# Swaps in a minibinder against a cupin protein

The target is a cupin type-2 domain-containing protein from Actinomycetota, or possibly one domain of it.

Target sequence: MGHRVITPREQAWQTRPHADGEPARHVTELSEVAGMRHVRANVWRYEPGAAGRRHRHSTQDETFVVLEGTLSIYLGEPPERRDVPAGSLVHVTAGTPLQSVNHGDEDLVVYAHGWPPEDHHAELLDSAV

Starting binder, the first template: MKKLTPEQLAKLERQRQYYVYDGKKYYLAPDGKGFKIYDSKGDLVATIKGVRNADDIPLPELK

Predicted structure:
């Protein structure tokens, strides 16, 4: 039994791998920070132009909530681009390819979680961008 | 496992599975819960075991 509150000032960002000169993505792993046992959750900050990797999960559903900026998300096969503003919720069921991108000129901040947690890497797919 | 073909390197490029260290490009292939790291010629240069992202790879260990 317990609880955690994490304010924006308390977030510790960890930069994910990227090529020199390309925009970066930063993550706060909420599951670890908050001690979540049944959900894998993160907050992501995508610099302008940053792209995630296109992937799909075999068993995990993913949900995104856009906190700041505009999320460009490429969904399905073939990929369909949707641009969704802050306040939007996107739910992606297991098996559906997805890729998150910041095509904007400001930071994109997005909450993401997956249920159930998986014990292996998602299947990586060719990038839509 | 030891050497990737040009087609395999091209696949990792399309998947954005790479980074640059000391001016050289390296590719990451998933390997269980870790990664195998290859140079631009496709030669294996490191195997990283365990659950870590590439941010956690100490740069000197790639030498």
């Amino acid at each position: 039994m317990g609880h955690r509150v994490i304010t924006p000032r308390e977030q510790a960002w960890q930069t994910r791998p990227h090529a020199d000169g390309e925009p970066a993505r930063h993550v706060t792993e909420l599951s670890e920070v908050a001690g979540m046992r049944h959900v894998r959750a993160n907050v992501w900050r995508y610099e302008p132009g940053a792209a995630g990797r296109r992937h799909r999960h075999s068993t995990q559903d993913e949900t995104f909530v856009v906190l700041e900026g505009t999320l460009s998300i490429y969904l399905g096969e073939p990929p369909e681009r949707r641009d969704v503003p802050a306040g939007s919720l996107v739910h992606v069921t297991a098996g559906t390819p997805l890729q998150s991108v910041n095509h904007g000129d400001e930071d994109l901040v997005v909450y993401a979680h997956g249920w159930p947690p998986e014990d292996h890497h998602a299947e990586l797919l060719d990038s839509a961008v | 496992m030891k050497k990737l073909t040009p087609e395999q390197l091209a696949k990792l490029e399309r998947q954005r599975q790479y980074y640059v260290y000391d001016g050289k490009k390296y590719y990451l292939a998933p390997d269980g819960k870790g990664f195998k790291i290859y140079d631009s010629k496709g030669d294996l240069v490191a195997t990283i075991k365990g659950v870590r992202n590439a941010d956690d790879i100490p740069l000197p260990e790639l030498k």

All structures here are predicted, and every verdict on binding is computed from them rather than measured.

## Variant 1

Were the binder to carry R to L at position 16, N to I at position 53 and A to S at position 54, how would it fare? The template has no reliable placement on the target, so these loop residues have no contacts to describe.

It is predicted to fare worse, and the template stays. The variant cannot be placed reliably either, leaving the drop unexplained.

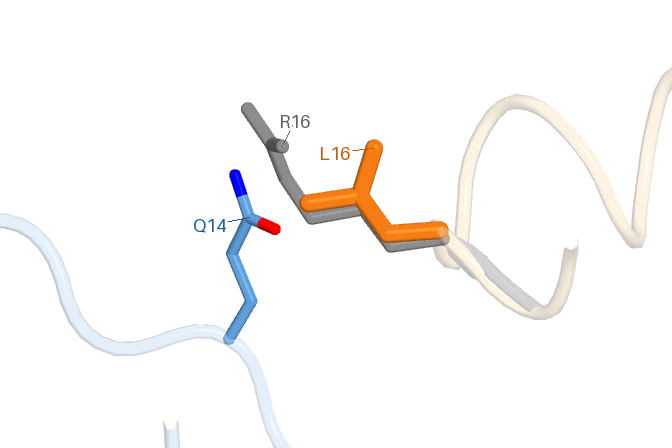
R (gray) to L (orange) at position 16 is shown with target Q14 (blue), the old binder overlaid on the new pose. Here and below, any dashes link polar atoms that lie close in one sampled model; only those that persist from model to model count as bonds in the text.

## Variant 2

Do K to R at position 33 and R to Y at position 52 make the binder stick better? Both sit in loops, with no established partners.

Yes, predicted binding improves, and this becomes the template. The binder now takes a definite pose. Its Y52 lies against target E118, D119, H120 and H121, hydrogen bonds to the D119 backbone, and bonds through its own backbone to H121. Binder R33 only grazes that histidine. The aromatic ring plausibly gives this target loop a broad surface to rest on, though neither swap is tested alone.

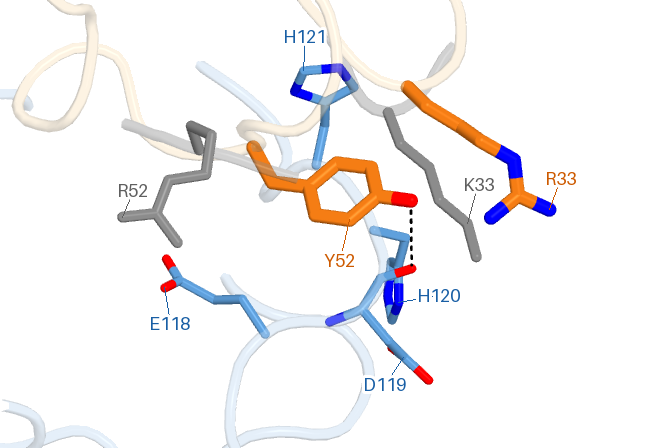
R to Y at position 52 and K to R at position 33 are overlaid beside target E118 through H121.

## Variant 3

Do R to Q at position 14 and D to Y at position 31 leave affinity intact? Binder R14, in the first helix, forms a salt bridge with target D126 and a backbone hydrogen bond with S127. Binder D31 brushes target H121.

No, predicted affinity drops, and the pose becomes uncertain. Neutral glutamine cannot replace the charge pairing with target D126, although the bulky tyrosine may also contribute.

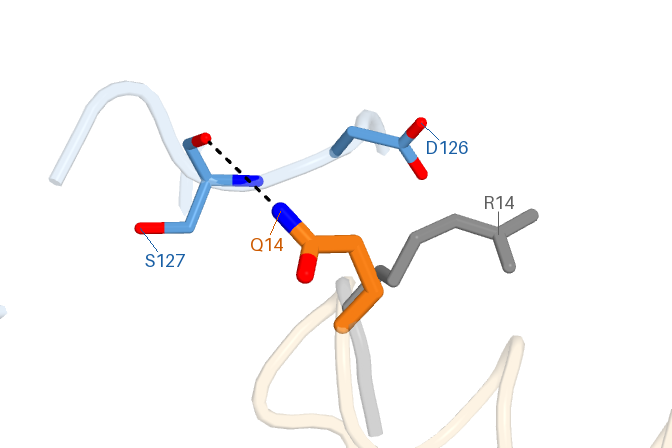
R to Q at position 14 is shown with target D126 and S127.

## Variant 4

How would the binder fare with R to Q at position 14, D to R at position 55 and L to R at position 59? Binder R14 pairs with target D126, and L59 rests on target P17. Binder D55 forms salt bridges with target R25 and R53, touches W44, and bonds through its backbone to target R16.

It is expected to fare far worse, with no dependable pose. Arginine at 55 brings positive charge to a positive patch, so repulsion is a likely cause, perhaps compounded by the other swaps.

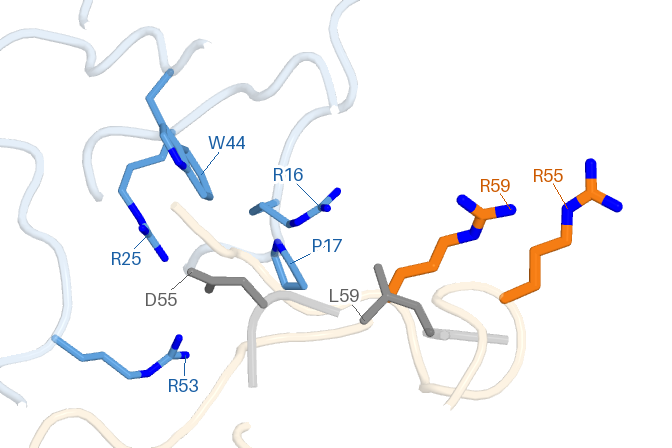
D to R at position 55 and L to R at position 59 are overlaid on the earlier pose with target R16, P17, R25, W44 and R53.

## Variant 5

Is binding helped by R to K at position 16 and Y to E at position 52? Binder R16 hydrogen bonds to target S127 and, through its backbone, to target R53. Binder Y52 covers target E118 through H121.

No, predicted binding is worse, and the binder has no clear placement. Glutamate removes the ring and puts negative charge near acidic target E118 and D119, which probably hurts. Lysine's share is unknown.

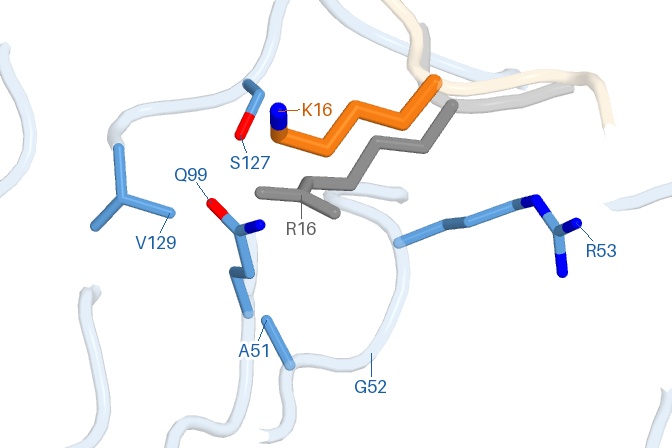
R to K at position 16 is shown with target R53, Q99, S127 and V129.

## Variant 6

Does affinity survive P to Y at position 30, Y to F at position 52 and L to D at position 59? Binder P30, in the second strand, sits against target H121 and L124. Binder Y52 bonds to the target D119 backbone, and L59 meets target P17.

No, modelled affinity falls, and the pose is unresolved. Each swap offers a possible reason: tyrosine is much larger than proline, phenylalanine lacks a hydroxyl for hydrogen bonding, and aspartate poorly matches a nonpolar proline ring.

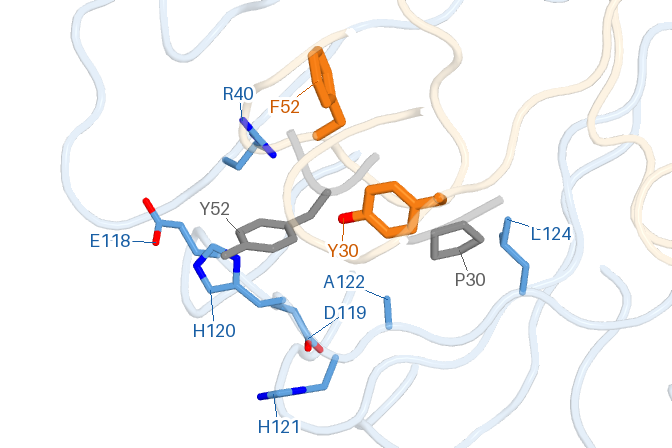
Y to F at position 52 and P to Y at position 30 appear with target D119, H120, H121 and L124.

## Variant 7

Were the binder given P to H at position 30, G to S at position 34 and F to L at position 35, how would it compare? All three old residues meet target H121, the glycine through its backbone.

It is predicted to be far worse and loses its defined pose. The swaps may disrupt the surface around that histidine, or the local fold, since glycine allows backbone angles that serine disfavors.

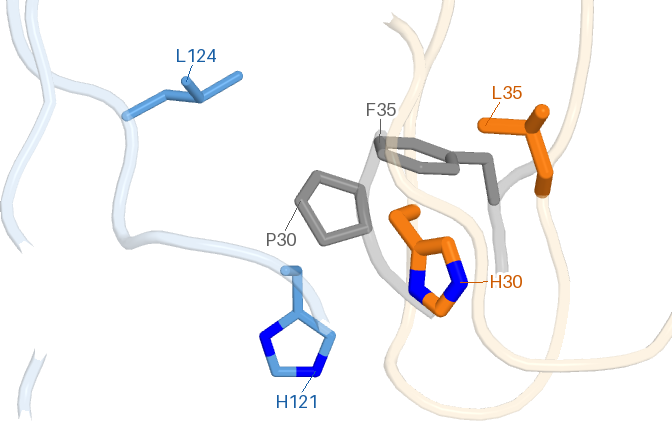
P to H at position 30 and F to L at position 35 appear with target H121 and L124.

## Variant 8

Do V to S at position 20, G to E at position 32 and V to P at position 51 tighten binding? Binder V20, in the first strand, touches target H18 and A19. The binder's G32 backbone bonds to target H121, which V51 grazes.

Yes, predicted binding improves greatly, and this becomes the template. Binder S20 pairs backbone to backbone with target H18, contacts A19 and D20, and hydrogen bonds to the D20 backbone. Its neighbors Y18 and Y19 gain contacts with target A19 and H18, respectively. Binder P51 meets target D119, while Y52 leaves target E118. Binder E32 has no lasting partner, but the D31 backbone now bonds to target H121. A small polar residue may let the strand settle closer, though the three swaps share the result.

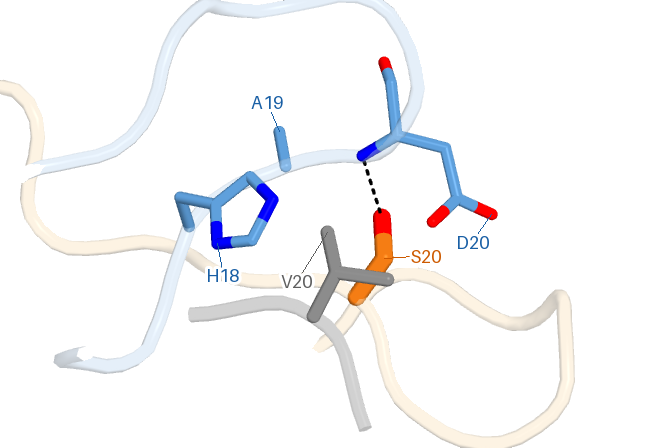
V to S at position 20 is shown with target H18, A19 and D20.

## Variant 9

Is affinity preserved by R to N at position 14, Q to V at position 17 and P to H at position 51? Binder R14 pairs with target D126, Q17 hydrogen bonds to target R53 and touches target L124, and P51 meets target D119.

No, predicted affinity drops sharply, and no trustworthy pose remains. Asparagine lacks arginine's charge and reach, and valine's side chain cannot hydrogen bond, so lost polar contacts are a plausible cause.

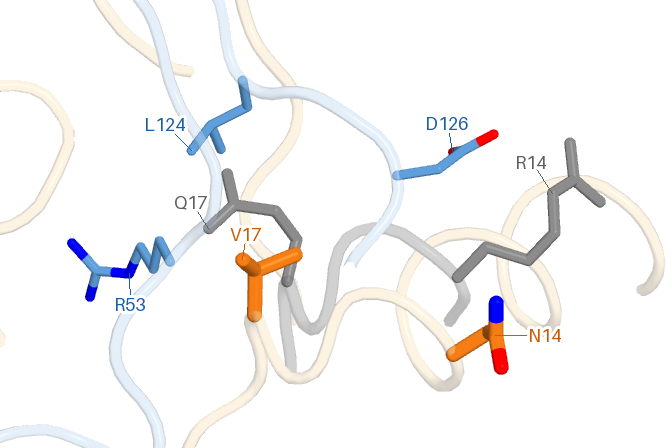
Q to V at position 17 and R to N at position 14 appear with target R53, L124 and D126.

## Variant 10

How would the binder do with R to T at position 16, F to L at position 35 and P to M at position 58? Binder R16 now forms a salt bridge with target E22, F35 lies against target H121, and P58 skims the target's own R16.

It is expected to do far worse, and its placement is uncertain. Threonine cannot keep the salt bridge and leucine offers the histidine no aromatic face. Either loss could matter.

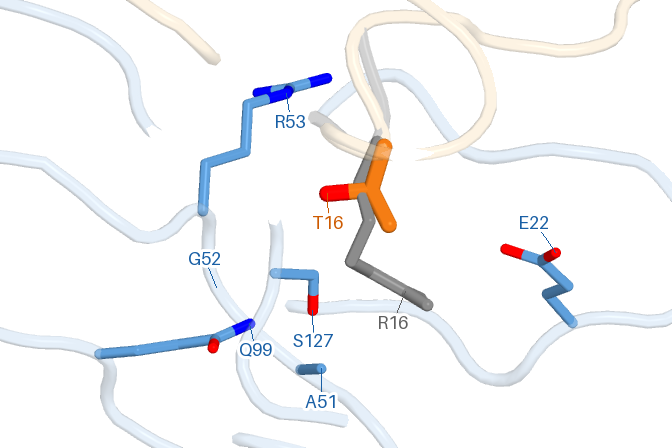
R to T at position 16 is overlaid on the earlier pose with target E22, R53 and S127.

## Variant 11

Would Q to L at position 15 and D to N at position 31 make the binder hold more firmly? Binder Q15, in the first helix, touches target L124 and bonds to its backbone. The binder's D31 backbone bonds to target H121.

No, predicted binding stays roughly where it was, and the template is kept. Binder L15 rests on target L124 and L125, K11 gains a salt bridge with target D126, and the A54 backbone bonds to target R53. However, binder P30, N31, G34 and F35 lose their hold on target H121. Gains and losses appear to cancel.

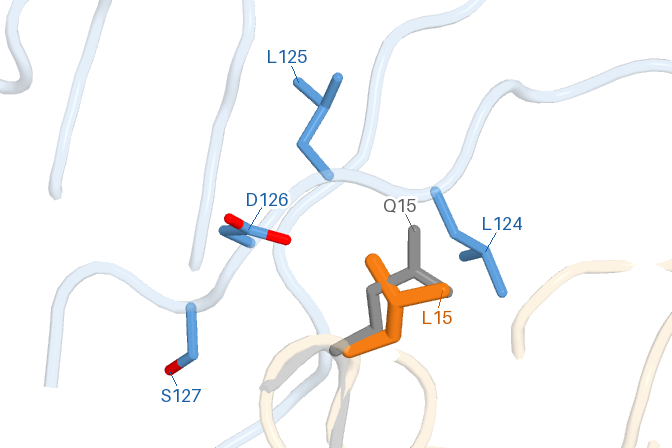
Q to L at position 15 is shown with target L124 through S127.

## Variant 12

Do Y to F at position 18, F to M at position 35 and D to S at position 56 leave affinity intact? Binder Y18 touches target A19 and hydrogen bonds to E22, while binder F35 meets target H121. Binder D56 forms salt bridges with target R16 and R40, bonds to N42 and touches W44, though acidic target E29 lies close.

No, computed affinity drops. Binder F18 keeps only target A19, S56 merely brushes target R16 and E29, and binder P30, G34 and M35 lose target H121. Losing the hydroxyl, ring and charge probably outweighs any relief from repulsion.

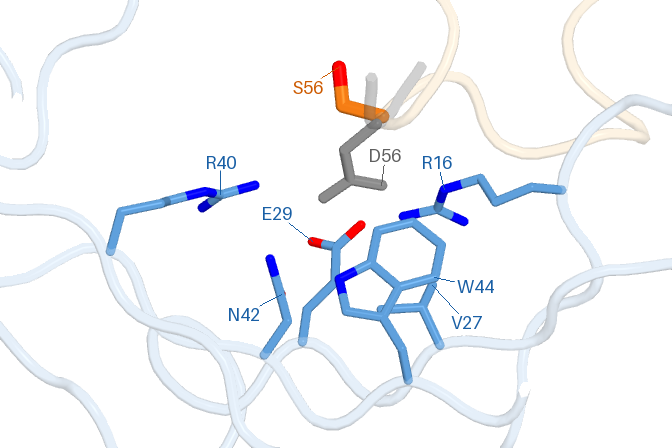
D to S at position 56 is shown with target R16, E29, R40, N42 and W44.

## Variant 13

Were the binder to carry R to H at position 16 and D to E at position 56, how would it rank? Binder R16 pairs with target E22, and D56 with target R16 and R40.

It is predicted to rank far below the template, without a settled pose. Histidine is shorter than arginine and mostly neutral, while glutamate keeps the charge but may be too long for the site. Either could be responsible.

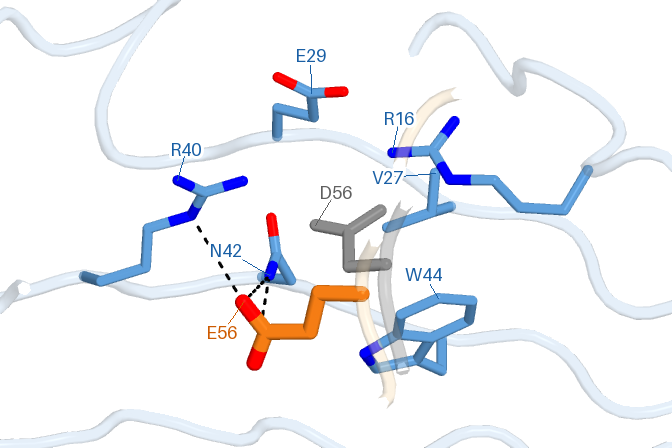
D to E at position 56 is shown with target R16, E29, R40, N42 and W44.

## Variant 14

Does the binder stick better with R to K at position 33, P to I at position 51 and E to L at position 61? Of these loop residues, only P51 has a steady partner, target D119.

Yes, predicted binding improves, and this becomes the template. Binder I51 only grazes target H121, and neither K33, the starting residue restored, nor L61 makes lasting contact. The contacts do not explain the gain.

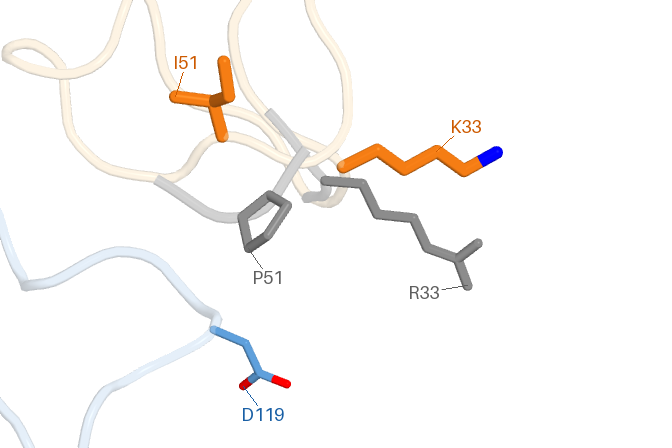
P to I at position 51 and R to K at position 33 appear with target D119.

## Variant 15

Does affinity hold with Y to M at position 18 and F to R at position 35? Binder Y18 contacts target A19 and E22, and F35 lies against target H121.

No, predicted affinity falls steeply. Binder M18 just brushes target A19 and R53, and R35 finds no steady partner. Binder P30 and D31 lose target H121, and P30 also loses target L124, although D56 gains a salt bridge with target R16. The rings may support neighboring contacts in a way flexible chains cannot.

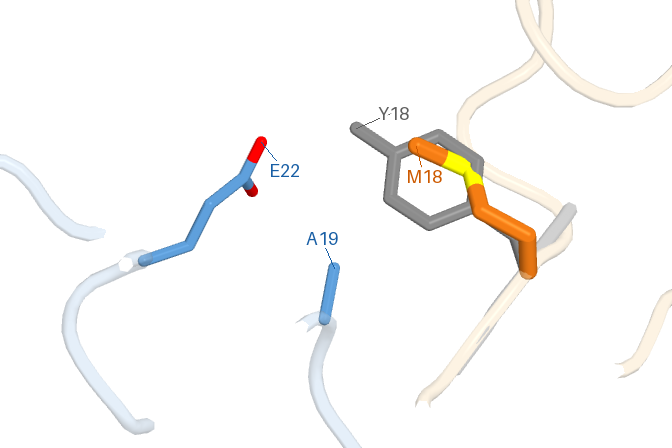
Y to M at position 18 is shown with target A19 and E22.

## Variant 16

How would R to K at position 14, S to G at position 20 and L to M at position 28 compare with the template? Binder R14 pairs with target D126, S20 bonds to target H18 and D20, and L28 skims target R53.

The prediction is far worse, with no reliable pose. Lysine keeps the charge but not arginine's forked geometry, and glycine loses the hydroxyl and may loosen the strand. The swaps' effects cannot be separated.

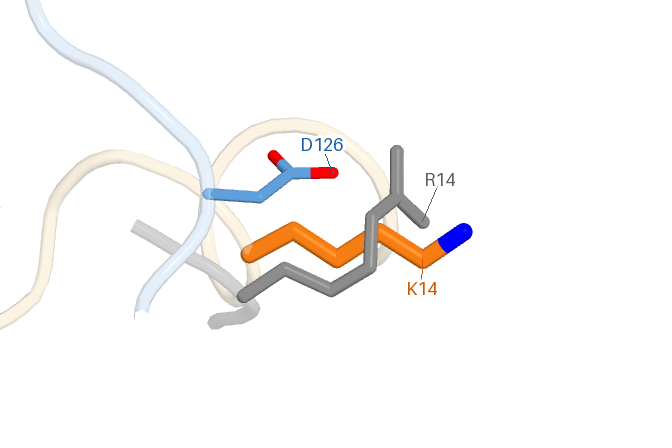
R to K at position 14 is overlaid on the earlier pose with target D126.

## Variant 17

Do Y to W at position 18 and L to G at position 59 strengthen binding? Binder Y18 touches target A19 and bonds to target E22, while L59 rests on target P17.

No, modelled binding is far worse. Binder W18 keeps target A19 but loses E22, and binder G59 makes only glancing contact with target T15 and P17. A larger ring apparently cannot replace the hydroxyl, and glycine leaves little to cover the proline.

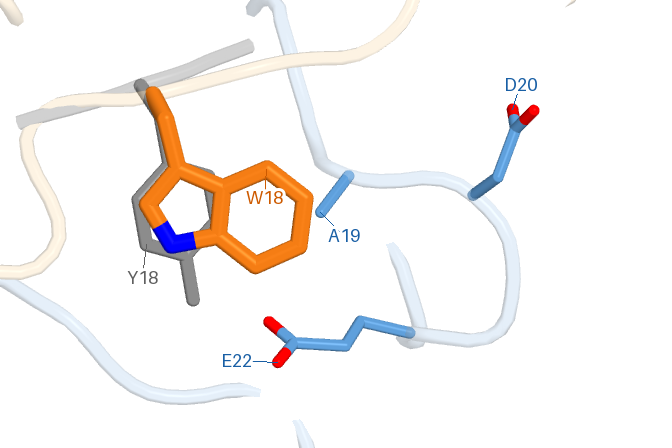
Y to W at position 18 is shown with target A19, D20 and E22.

## Variant 18

Is affinity intact after K to E at position 2, F to Y at position 35 and A to P at position 54? Binder K2 has no steady partner, F35 meets target H121, and A54 meets target R53.

Yes, predicted affinity is about the same, and the template stays. Binder Y35 and P54 keep those contacts, suggesting that both fit, and E2 remains unengaged. Binder N53 gains a hydrogen bond to target E118, while binder R16 loses its salt bridge with target E22 and P30 leaves target L124.

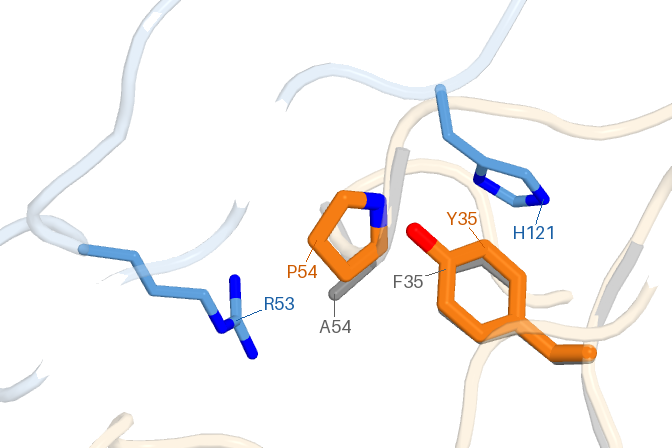
A to P at position 54 and F to Y at position 35 appear with target R53 and H121.

## What the predictions favor

The best design is variant 14, predicted to bind far better than the start. It carries forward S20, E32, I51, Y52 and L61.

Final sequence: MKKLTPEQLAKLERQRQYYSYDGKKYYLAPDEKGFKIYDSKGDLVATIKGIYNADDIPLPLLK

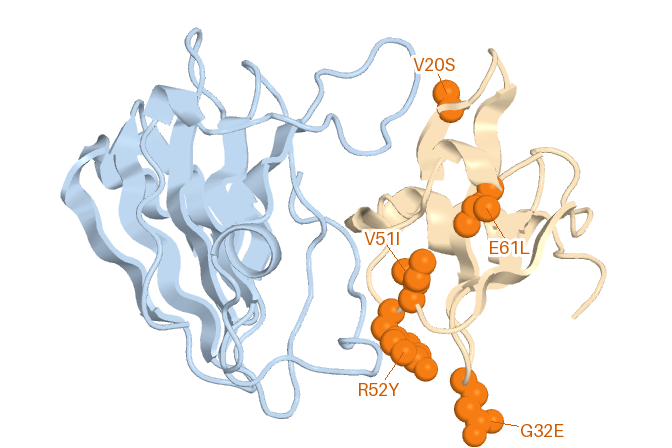
The final complex shows the target in pale blue and the binder in pale orange, with side chains that differ from the start as orange spheres.

Because every variant combines swaps, preferences at single positions are inferences. The predictions favor matched charges: arginines at binder positions 14 and 16 facing target D126 and E22, and aspartates at 55 and 56 facing the patch of target R25, R40 and R53. Binder Q15 and Q17 add hydrogen bonds to target L124 and R53, though leucine appears tolerable at 15.

Along target P17 through E22, they favor a binder with tyrosine at 18 and 19, a small polar serine at 20 and a nonpolar leucine at 59. Around target H121, they favor tyrosine at 52, proline at 30, glycine at 34 and an aromatic ring at 35.

They disfavor placing like charges together, removing these rings, and making position 59 charged or tiny. Even conservative swaps deserve caution: lysine at 14 or 16, phenylalanine at 18 or 52, and glutamate at 56 appear only in variants predicted to bind less well.